The target was a secreted protein, or possibly a single domain of one.

Target sequence: MSGEFEALQRHEIGAPASSSNAGESCMKSASCLVGLSLLLAAATAHAQTSPVCPPLPPASGLQWNELAGADYLVCKAVTADGRQVVGVMLTTRDPAMTLARDRRAEKGQIQQEDFYWYKLDLGGRDMPGTESRRVTVVELGKKRYAQLWIDGASTEELASMQAMVQNMDLQPASLALQR

Starting minibinder sequence: NEKELRKKVEKFTKQAMKEDGLGFLIEVKLNVLTTAIVGKTIAAGGDGLDDKKLKAFVKEQYEEFKDIV

Here is the predicted structure of the unmutated complex.
């Protein structure tokens, strides 16, 4: 008789033999078994799915193009005529982007994290509309990064897109990424 | 060694982008692609590949992602 075999469900682990573990034992306790039977169809459909881009404002006229993997999500907002105006990458790897202090532009805040928007360096080219381009990287939590960029056609569109991005709730998608 | 892997992936990604003649928003695109490809490389167990094999893997991943990013 082994209370440890049953305990596997309560010891969760930490300790030596039942490492990672009986924590999964939540799945094996009586309440987890009841919950498991009710949730089987749902859990298999959703628990391991890729993260999804946050909702866009309905009146924006924008649609996401998405690229998702286990530890990243890229969301590019596209206008009705196909112009890519906003990008968001959520990732658990530091994008390591160089953001020079002398290129700082507007201040922003997203999810209570202060940051600066930065002007883009286009490899030394000055092109029309470049003054309405911005990039930044924000750490939303421990090893949870958001790289944000905007390619506005005007300063008015830039400001509108900055407001839109700064009002997004990135936490659900950010927390769904695997480390 | 992820920092070192990232530098190599960035180098090979930039080379692939130059072959395609991309100039607009190259800094942002390079950063996004490099970050994603580093993750894919580690997940595939490729962080121990020599430079030649790593470059080929990066090129393959770049070709898969370039039109979306």
């Amino acid at each position: 008789m082994s209370g440890e075999f049953e305990a596997l469900q309560r010891h969760e682990i930490g300790a030596p033999a039942s490492s990672s573990n009986a924590g999964e034992s939540c799945m094996k306790s009586a309440s987890c078994l009841v919950g498991l039977s009710l949730l089987l169809a749902a859990a298999t459909a959703h628990a391991q799915t890729s993260p999804v881009c946050p909702p866009l404002p309905p009146a924006s006229g924008l649609q996401w193009n998405e690229l998702a993997g286990a530890d990243y999500l890229v969301c590019k907002a596209v206008t009705a005529d196909g112009r890519q105006v906003v990008g968001v990458m959520l990732t658990t790897r530091d994008p390591a982007m160089t953001l020079a202090r002398d290129r700082r532009a507007e201040k922003g805040q997203i999810q209570q994290e202060d940051f600066y928007w930065y002007k883009l360096d286009l490899g030394g080219r000055d092109m029309p509309g470049t003054e309405s381009r911005r990039v930044t990287v924000v750490e939303l939590g421990k090893k949870r990064y958001a790289q944000l960029w905007i390619d506005g056609a005007s300063t008015e569109e830039l400001a509108s897109m900055q407001a839109m991005v700064q009002n997004m709730d990135l936490q659900p998608a950010s927390l769904a990424l695997q480390r | 060694n992820e920092k070192e892997l990232r530098k190599k992936v960035e180098k090979f990604t930039k080379q692939a982008m130059k072959e395609d003649g991309l100039g607009f928003l190259i800094e942002v695109k390079l950063n996004v692609l490099t970050t994603a490809i580093v993750g894919k490389t580690i997940a595939a167990g490729g962080d121990g590949l020599d430079d030649k094999k790593l470059k080929a893997f990066v090129k393959e991943q770049y070709e898969e992602f370039k039109d979306i990013v």

However plausible they seem, the structures and binding effects described here were computed and not measured.

## Design 1: position 2

The swap Glu2→Lys, in the binder's first helix, lowered predicted affinity relative to the parent (the best design so far, here the starting sequence). Glu2 had formed a salt bridge with target Arg93. The variant could not be placed reliably, so repulsion between lysine and arginine remained an inference.

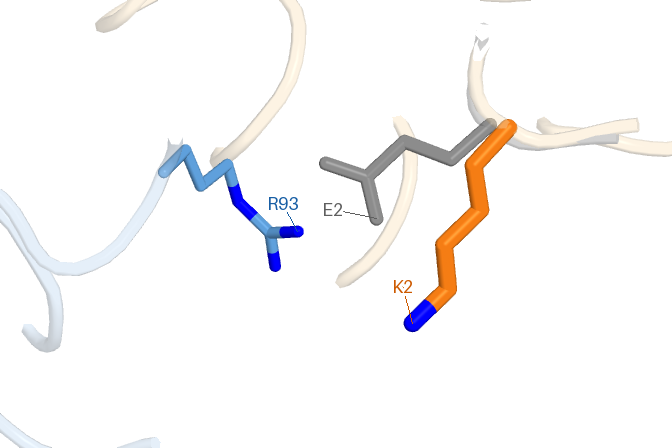
Glu2→Lys laid onto the parent's pose near target Arg93, with the old side chain gray, the new one orange and the target blue. Each close-up shows one of several predicted models, with close polar atoms joined by dashes; a bond that most other predictions lack is treated as absent in the text.

## Design 2: positions 6 and 35

Together, Arg6→Ile in helix 1 and Thr35→Gln in helix 2 left predicted affinity about the same. Position 6 exchanged hydrogen bonds to the backbone of target Asp94 and Pro95 for packing against Arg93. Gln35 kept threonine's contact with target Met89, lost Thr91 and hydrogen-bonded to Arg93, whose salt bridge with binder Glu2 disappeared. Gains and losses may have cancelled.

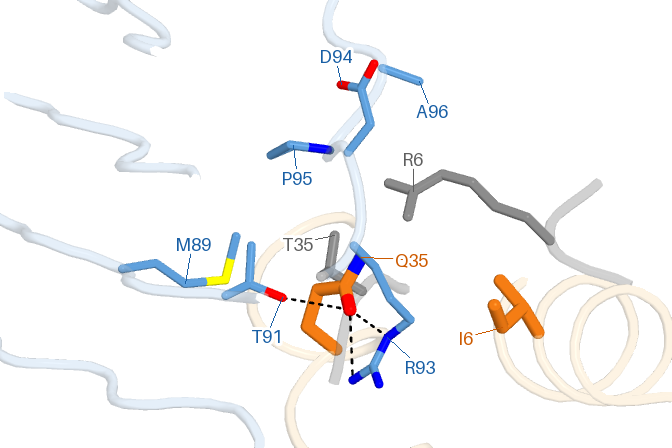
Arg6→Ile and Thr35→Gln with target Met89, Thr91 and Arg93 through Ala96.

## Design 3: position 31

Predicted affinity was essentially unchanged by Asn31→Thr in helix 2. Threonine lay against target Met97, as asparagine had, and added a hydrogen bond to target Gln147 without evident benefit.

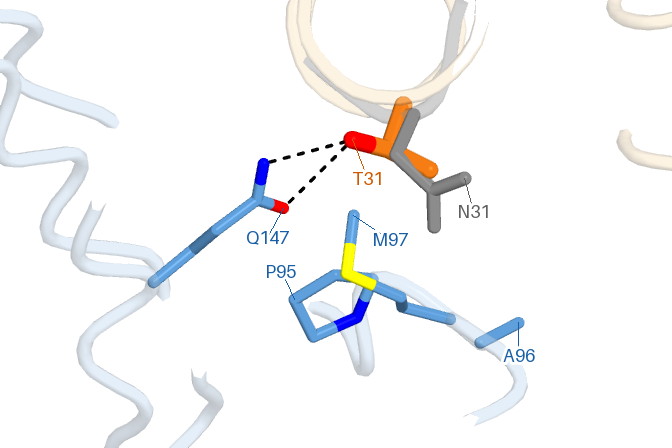
Asn31→Thr beside target Pro95, Ala96, Met97 and Gln147.

## Design 4: positions 28 and 42

With Val28→Thr and Ile42→Leu, both in helix 2, predicted affinity decreased. Val28 had nestled against target Met97, Val135 and Trp149, whereas Ile42 only grazed target Arg93. A hydroxyl in that hydrophobic patch seemed the likelier cause, but no dependable pose emerged and neither swap was tested alone.

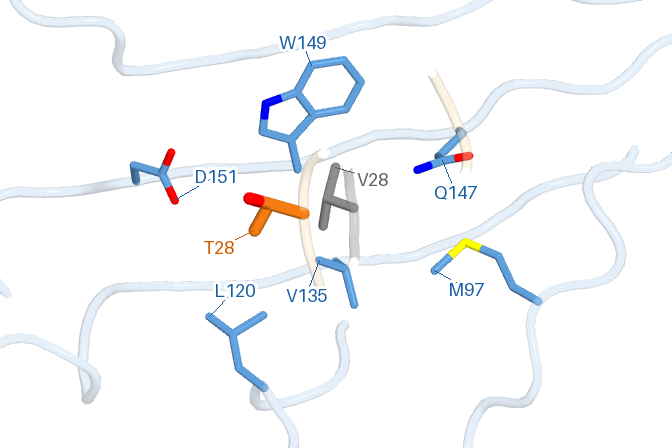
Val28→Thr among target residues including Met97, Val135 and Trp149.

## Design 5: position 31

Asn31→His made no appreciable difference to predicted affinity. Histidine retained the contact with target Met97 and hydrogen-bonded to the backbone of target Pro95, while binder Val28 lost target Val135. The position appeared to accept polar side chains of different shapes.

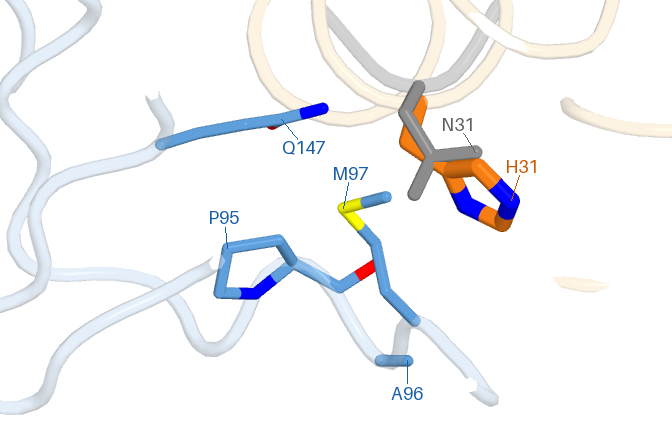
Asn31→His beside target Pro95, Ala96, Met97 and Gln147.

## Design 6: position 40

Lys40→Asp, in helix 2, increased predicted affinity, and this design became the parent. Lysine had simply rested against target Tyr72. Aspartate preserved that packing and added hydrogen bonds to Tyr72 and the backbone of target Ala70, suggesting that a short hydrogen-bond acceptor suited this site better than a long, flexible cation.

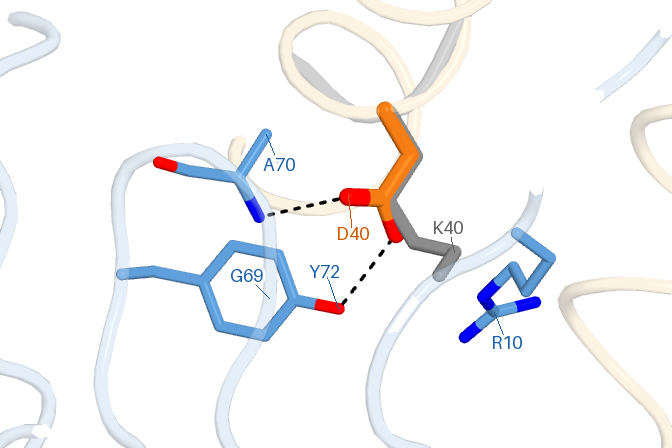
Lys40→Asp near target Arg10, Gly69, Ala70 and Tyr72, with the old binder laid onto the new pose.

## Design 7: position 65

After Phe65→Tyr in helix 3, predicted affinity stayed level with that of the new parent. Phenylalanine had contacted target Leu67 and Tyr72; tyrosine kept the former and hydrogen-bonded to the latter. Any gain may have been offset elsewhere, since binder Phe24 and Leu25 lost contacts.

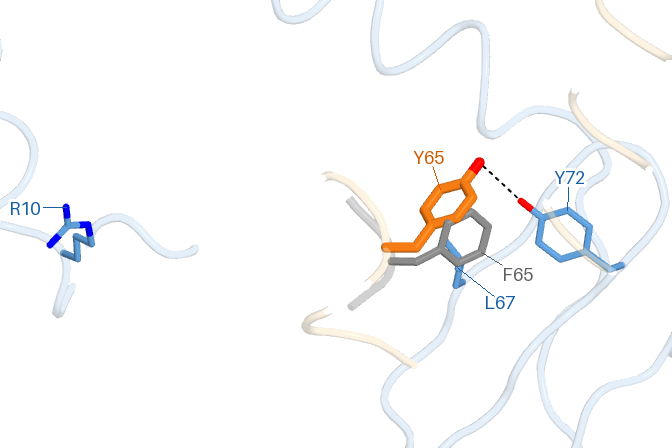
Phe65→Tyr with target Arg10, Leu67 and Tyr72.

## Design 8: position 2

Predicted affinity was lower with Glu2→Tyr. The ring leaned against target Arg93 but could not reproduce the salt bridge. Taken with the lysine result, this suggested that the negative charge itself was useful here.

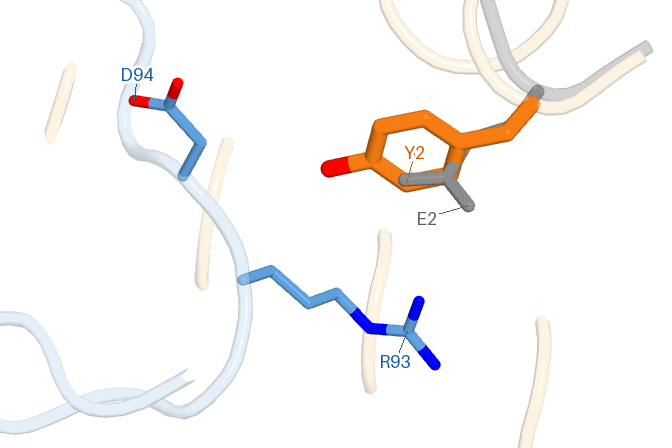
Glu2→Tyr beside target Arg93 and Asp94.

## Design 9: positions 35 and 53

Combining Thr35→Lys with Lys53→Asp in helix 3 decreased predicted affinity sharply. Thr35 had sat against target Met89 and Arg93, while Lys53 made no lasting contact. A positive charge beside Arg93 was a plausible cause, although the swaps were not separated and the variant's pose was too uncertain to interpret.

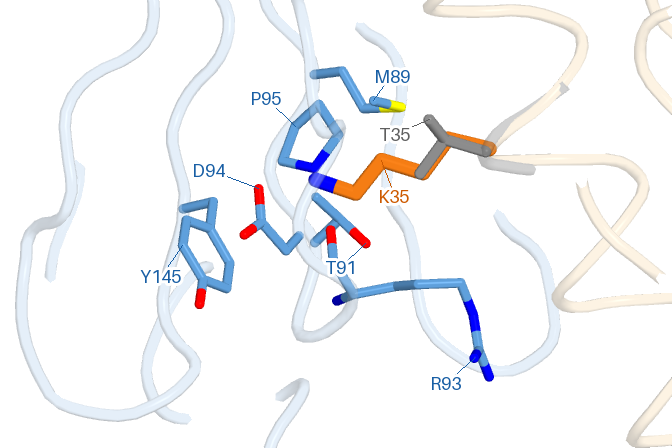
Thr35→Lys laid onto the parent's pose, near target residues including Met89, Thr91 and Arg93.

## Design 10: positions 32 and 38

The helix 2 swaps Val32→Ala and Val38→Leu gave much the same predicted affinity as the parent. Alanine still reached target Met89 but no longer Trp149, and leucine maintained the contact with target Arg93. The binder also shifted, and the contacts did not explain why the lost packing was tolerated.

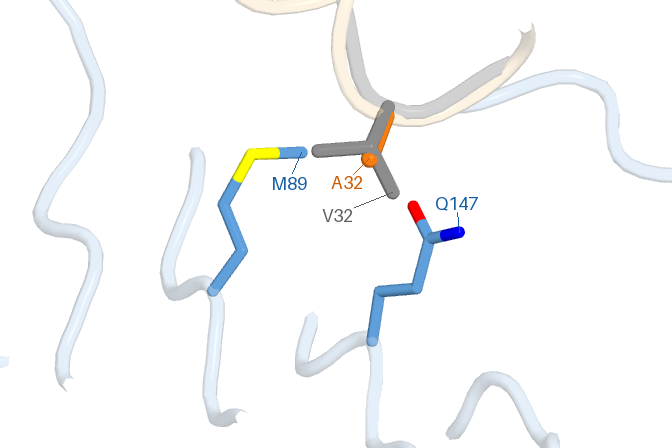
Val32→Ala near target Met89 and Gln147, with the old binder laid onto the new pose.

## Design 11: positions 43 and 60

Ala43→Met in helix 2, paired with Glu60→Trp in helix 3, lowered predicted affinity. Methionine packed against target Ala70, which alanine had only brushed, and position 60 made no persistent contact before or after. Binder Phe24 and Leu25 lost contacts, but the decrease could not be assigned to either swap.

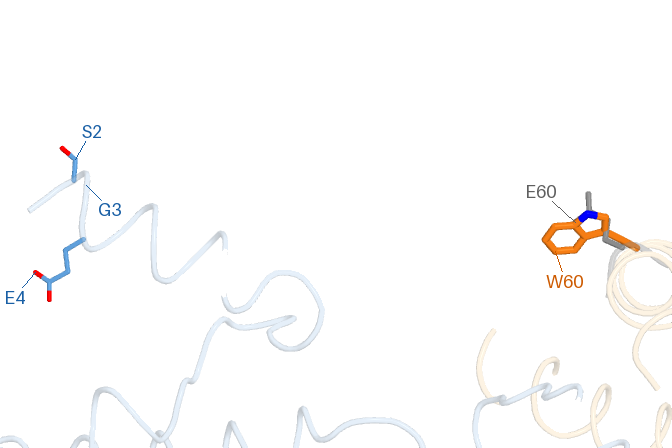
Glu60→Trp with target Ser2, Gly3 and Glu4.

## Design 12: position 35

Predicted affinity was far lower with Thr35→Arg alone. Arginine kept the contact with target Met89 but traded Arg93 for Pro95, and the binder moved, losing contacts at Phe24 and Leu25. Since glutamine had been tolerated and the lysine design had also fared badly, positive charge seemed a likelier problem than length alone.

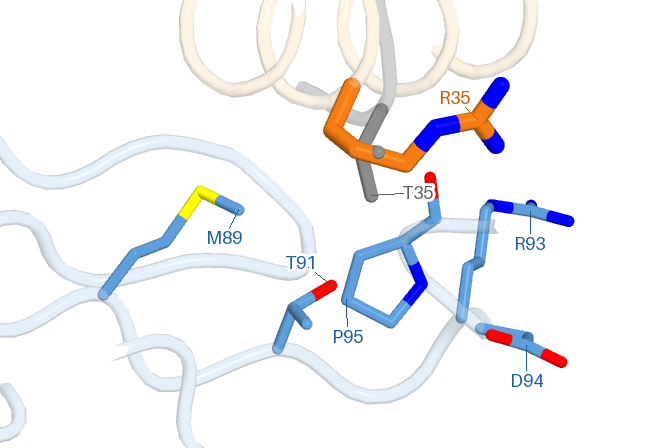
Thr35→Arg among target Met89, Thr91, Arg93, Asp94 and Pro95.

## Design 13: position 53

Lys53→Ile had little effect on predicted affinity. Neither residue engaged the target steadily, which indirectly implicated position 35 in design 9. Binder Phe24 and Leu25 lost contacts here too, so those losses alone were a poor guide to outcome.

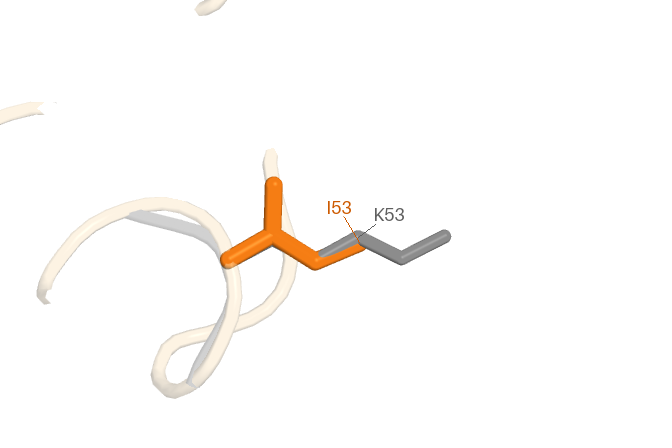
Lys53→Ile, with the old binder laid onto the new pose and no target residue close enough to draw.

## Design 14: positions 27 and 68

With Glu27→Ile in helix 2 and Ile68→Tyr in helix 3, predicted affinity increased greatly, and both swaps joined Asp40 in the parent. Glu27 had touched target Met97, whereas isoleucine met target Leu120 and Leu122. Nearby, binder Phe24 gained contacts with target Leu120, Arg134 and Val135. Tyr68 kept isoleucine's contact with target Leu67 but lost Asn65. Better hydrophobic packing around Leu120 was a reasonable explanation, though neither swap's contribution was isolated.

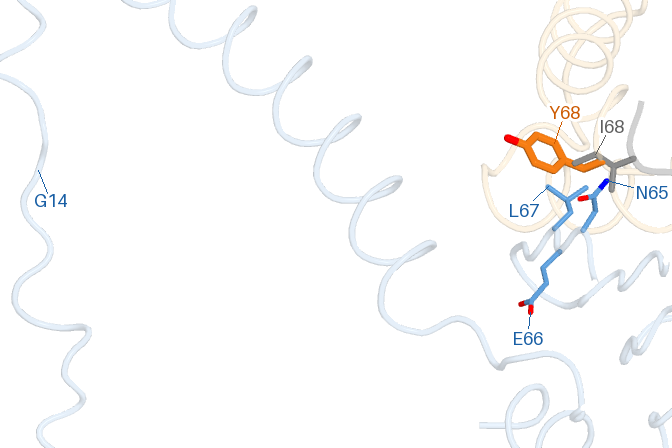
Ile68→Tyr beside target Gly14, Asn65, Glu66 and Leu67.

## Design 15: positions 24 and 31

A large decrease in predicted affinity followed the helix 2 swaps Phe24→Thr and Asn31→Asp. Phenylalanine had contacted target Leu120, Arg133, Arg134, Val135 and Trp149; threonine held none of them. Asp31 stayed against target Met97 but lacked the hydrogen bonds that the parent's asparagine made to target Gln147 and the Pro95 backbone, and the pose shifted. Losing the aromatic ring, the amide donor or both could have been responsible.

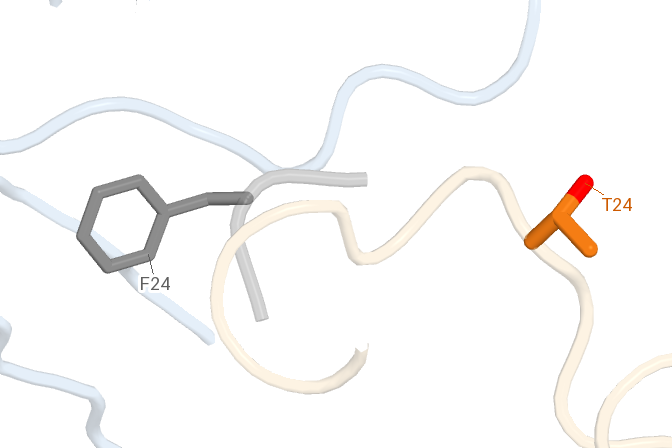
Phe24→Thr, with the old binder laid onto the new pose and no target residue near enough to show.

## Design 16: position 25

Leu25→Gly, in helix 2, decreased predicted affinity. Leucine's contact with target Asp151 vanished, and the neighbouring binder residues Phe24 and Ile27 lost some packing, although Val28 and Val32 gained some. Glycine may also have made the helix less stable.

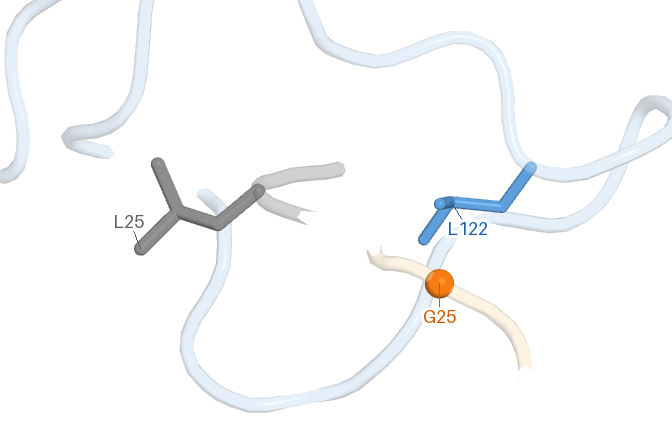
Leu25→Gly near target Leu122, with the old binder laid onto the new pose.

## Design 17: position 65

Predicted affinity was higher with Phe65→Lys, and the swap was kept. Lysine remained against target Leu67, presumably through its aliphatic stem, but gave up phenylalanine's contact with target Tyr72. No new interaction appeared, so the contacts left the increase unexplained.

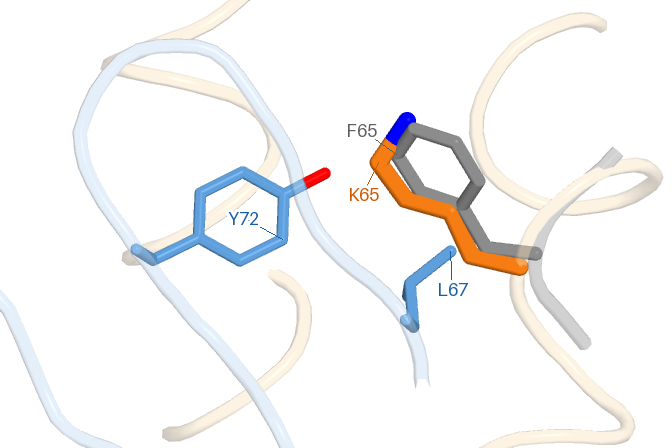
Phe65→Lys with target Leu67 and Tyr72.

## What the predictions favored

Design 17 was the best overall. It carried Glu27→Ile, Lys40→Asp, Phe65→Lys and Ile68→Tyr, its interface was modelled with confidence, and its predicted affinity was far higher than that of the starting binder.

Final sequence: NEKELRKKVEKFTKQAMKEDGLGFLIIVKLNVLTTAIVGDTIAAGGDGLDDKKLKAFVKEQYEEKKDYV

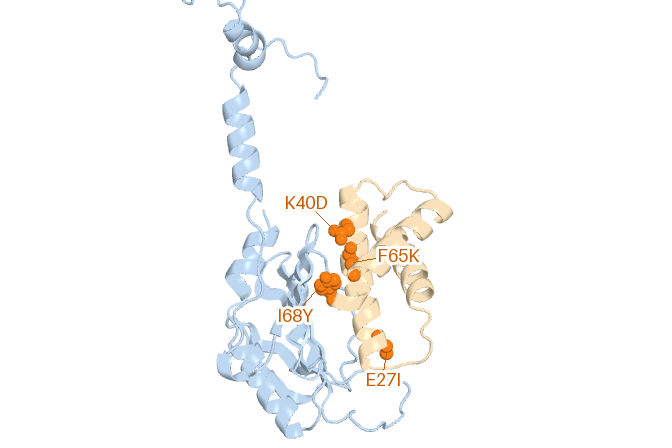
The final complex, with the target pale blue, the binder pale orange and side chains that differ from the start as orange spheres.

Binder helix 2 carried most of the modelled interface. The predictions favored a hydrophobic face there: aromatic Phe24 and aliphatic Ile27 around target Leu120, Leu25 alongside them, and Val28 against target Trp149. Further along the helix, they favored an uncharged residue such as Thr35 beside target Met89 and Arg93, and a short acceptor, Asp40, at target Ala70 and Tyr72. Position 31 accepted asparagine, threonine or histidine in the starting background, and position 32 tolerated alanine in a paired swap.

On the flanking helices, the predictions favored acidic Glu2 opposite target Arg93, with Lys65 and Tyr68 against target Leu67, although Tyr68 and Ile27 were only assessed together. They argued against positive charge at binder position 35, loss of the acid at position 2 and glycine at position 25. Less directly, from paired swaps, they also disfavored small polar residues in place of Phe24 or Val28.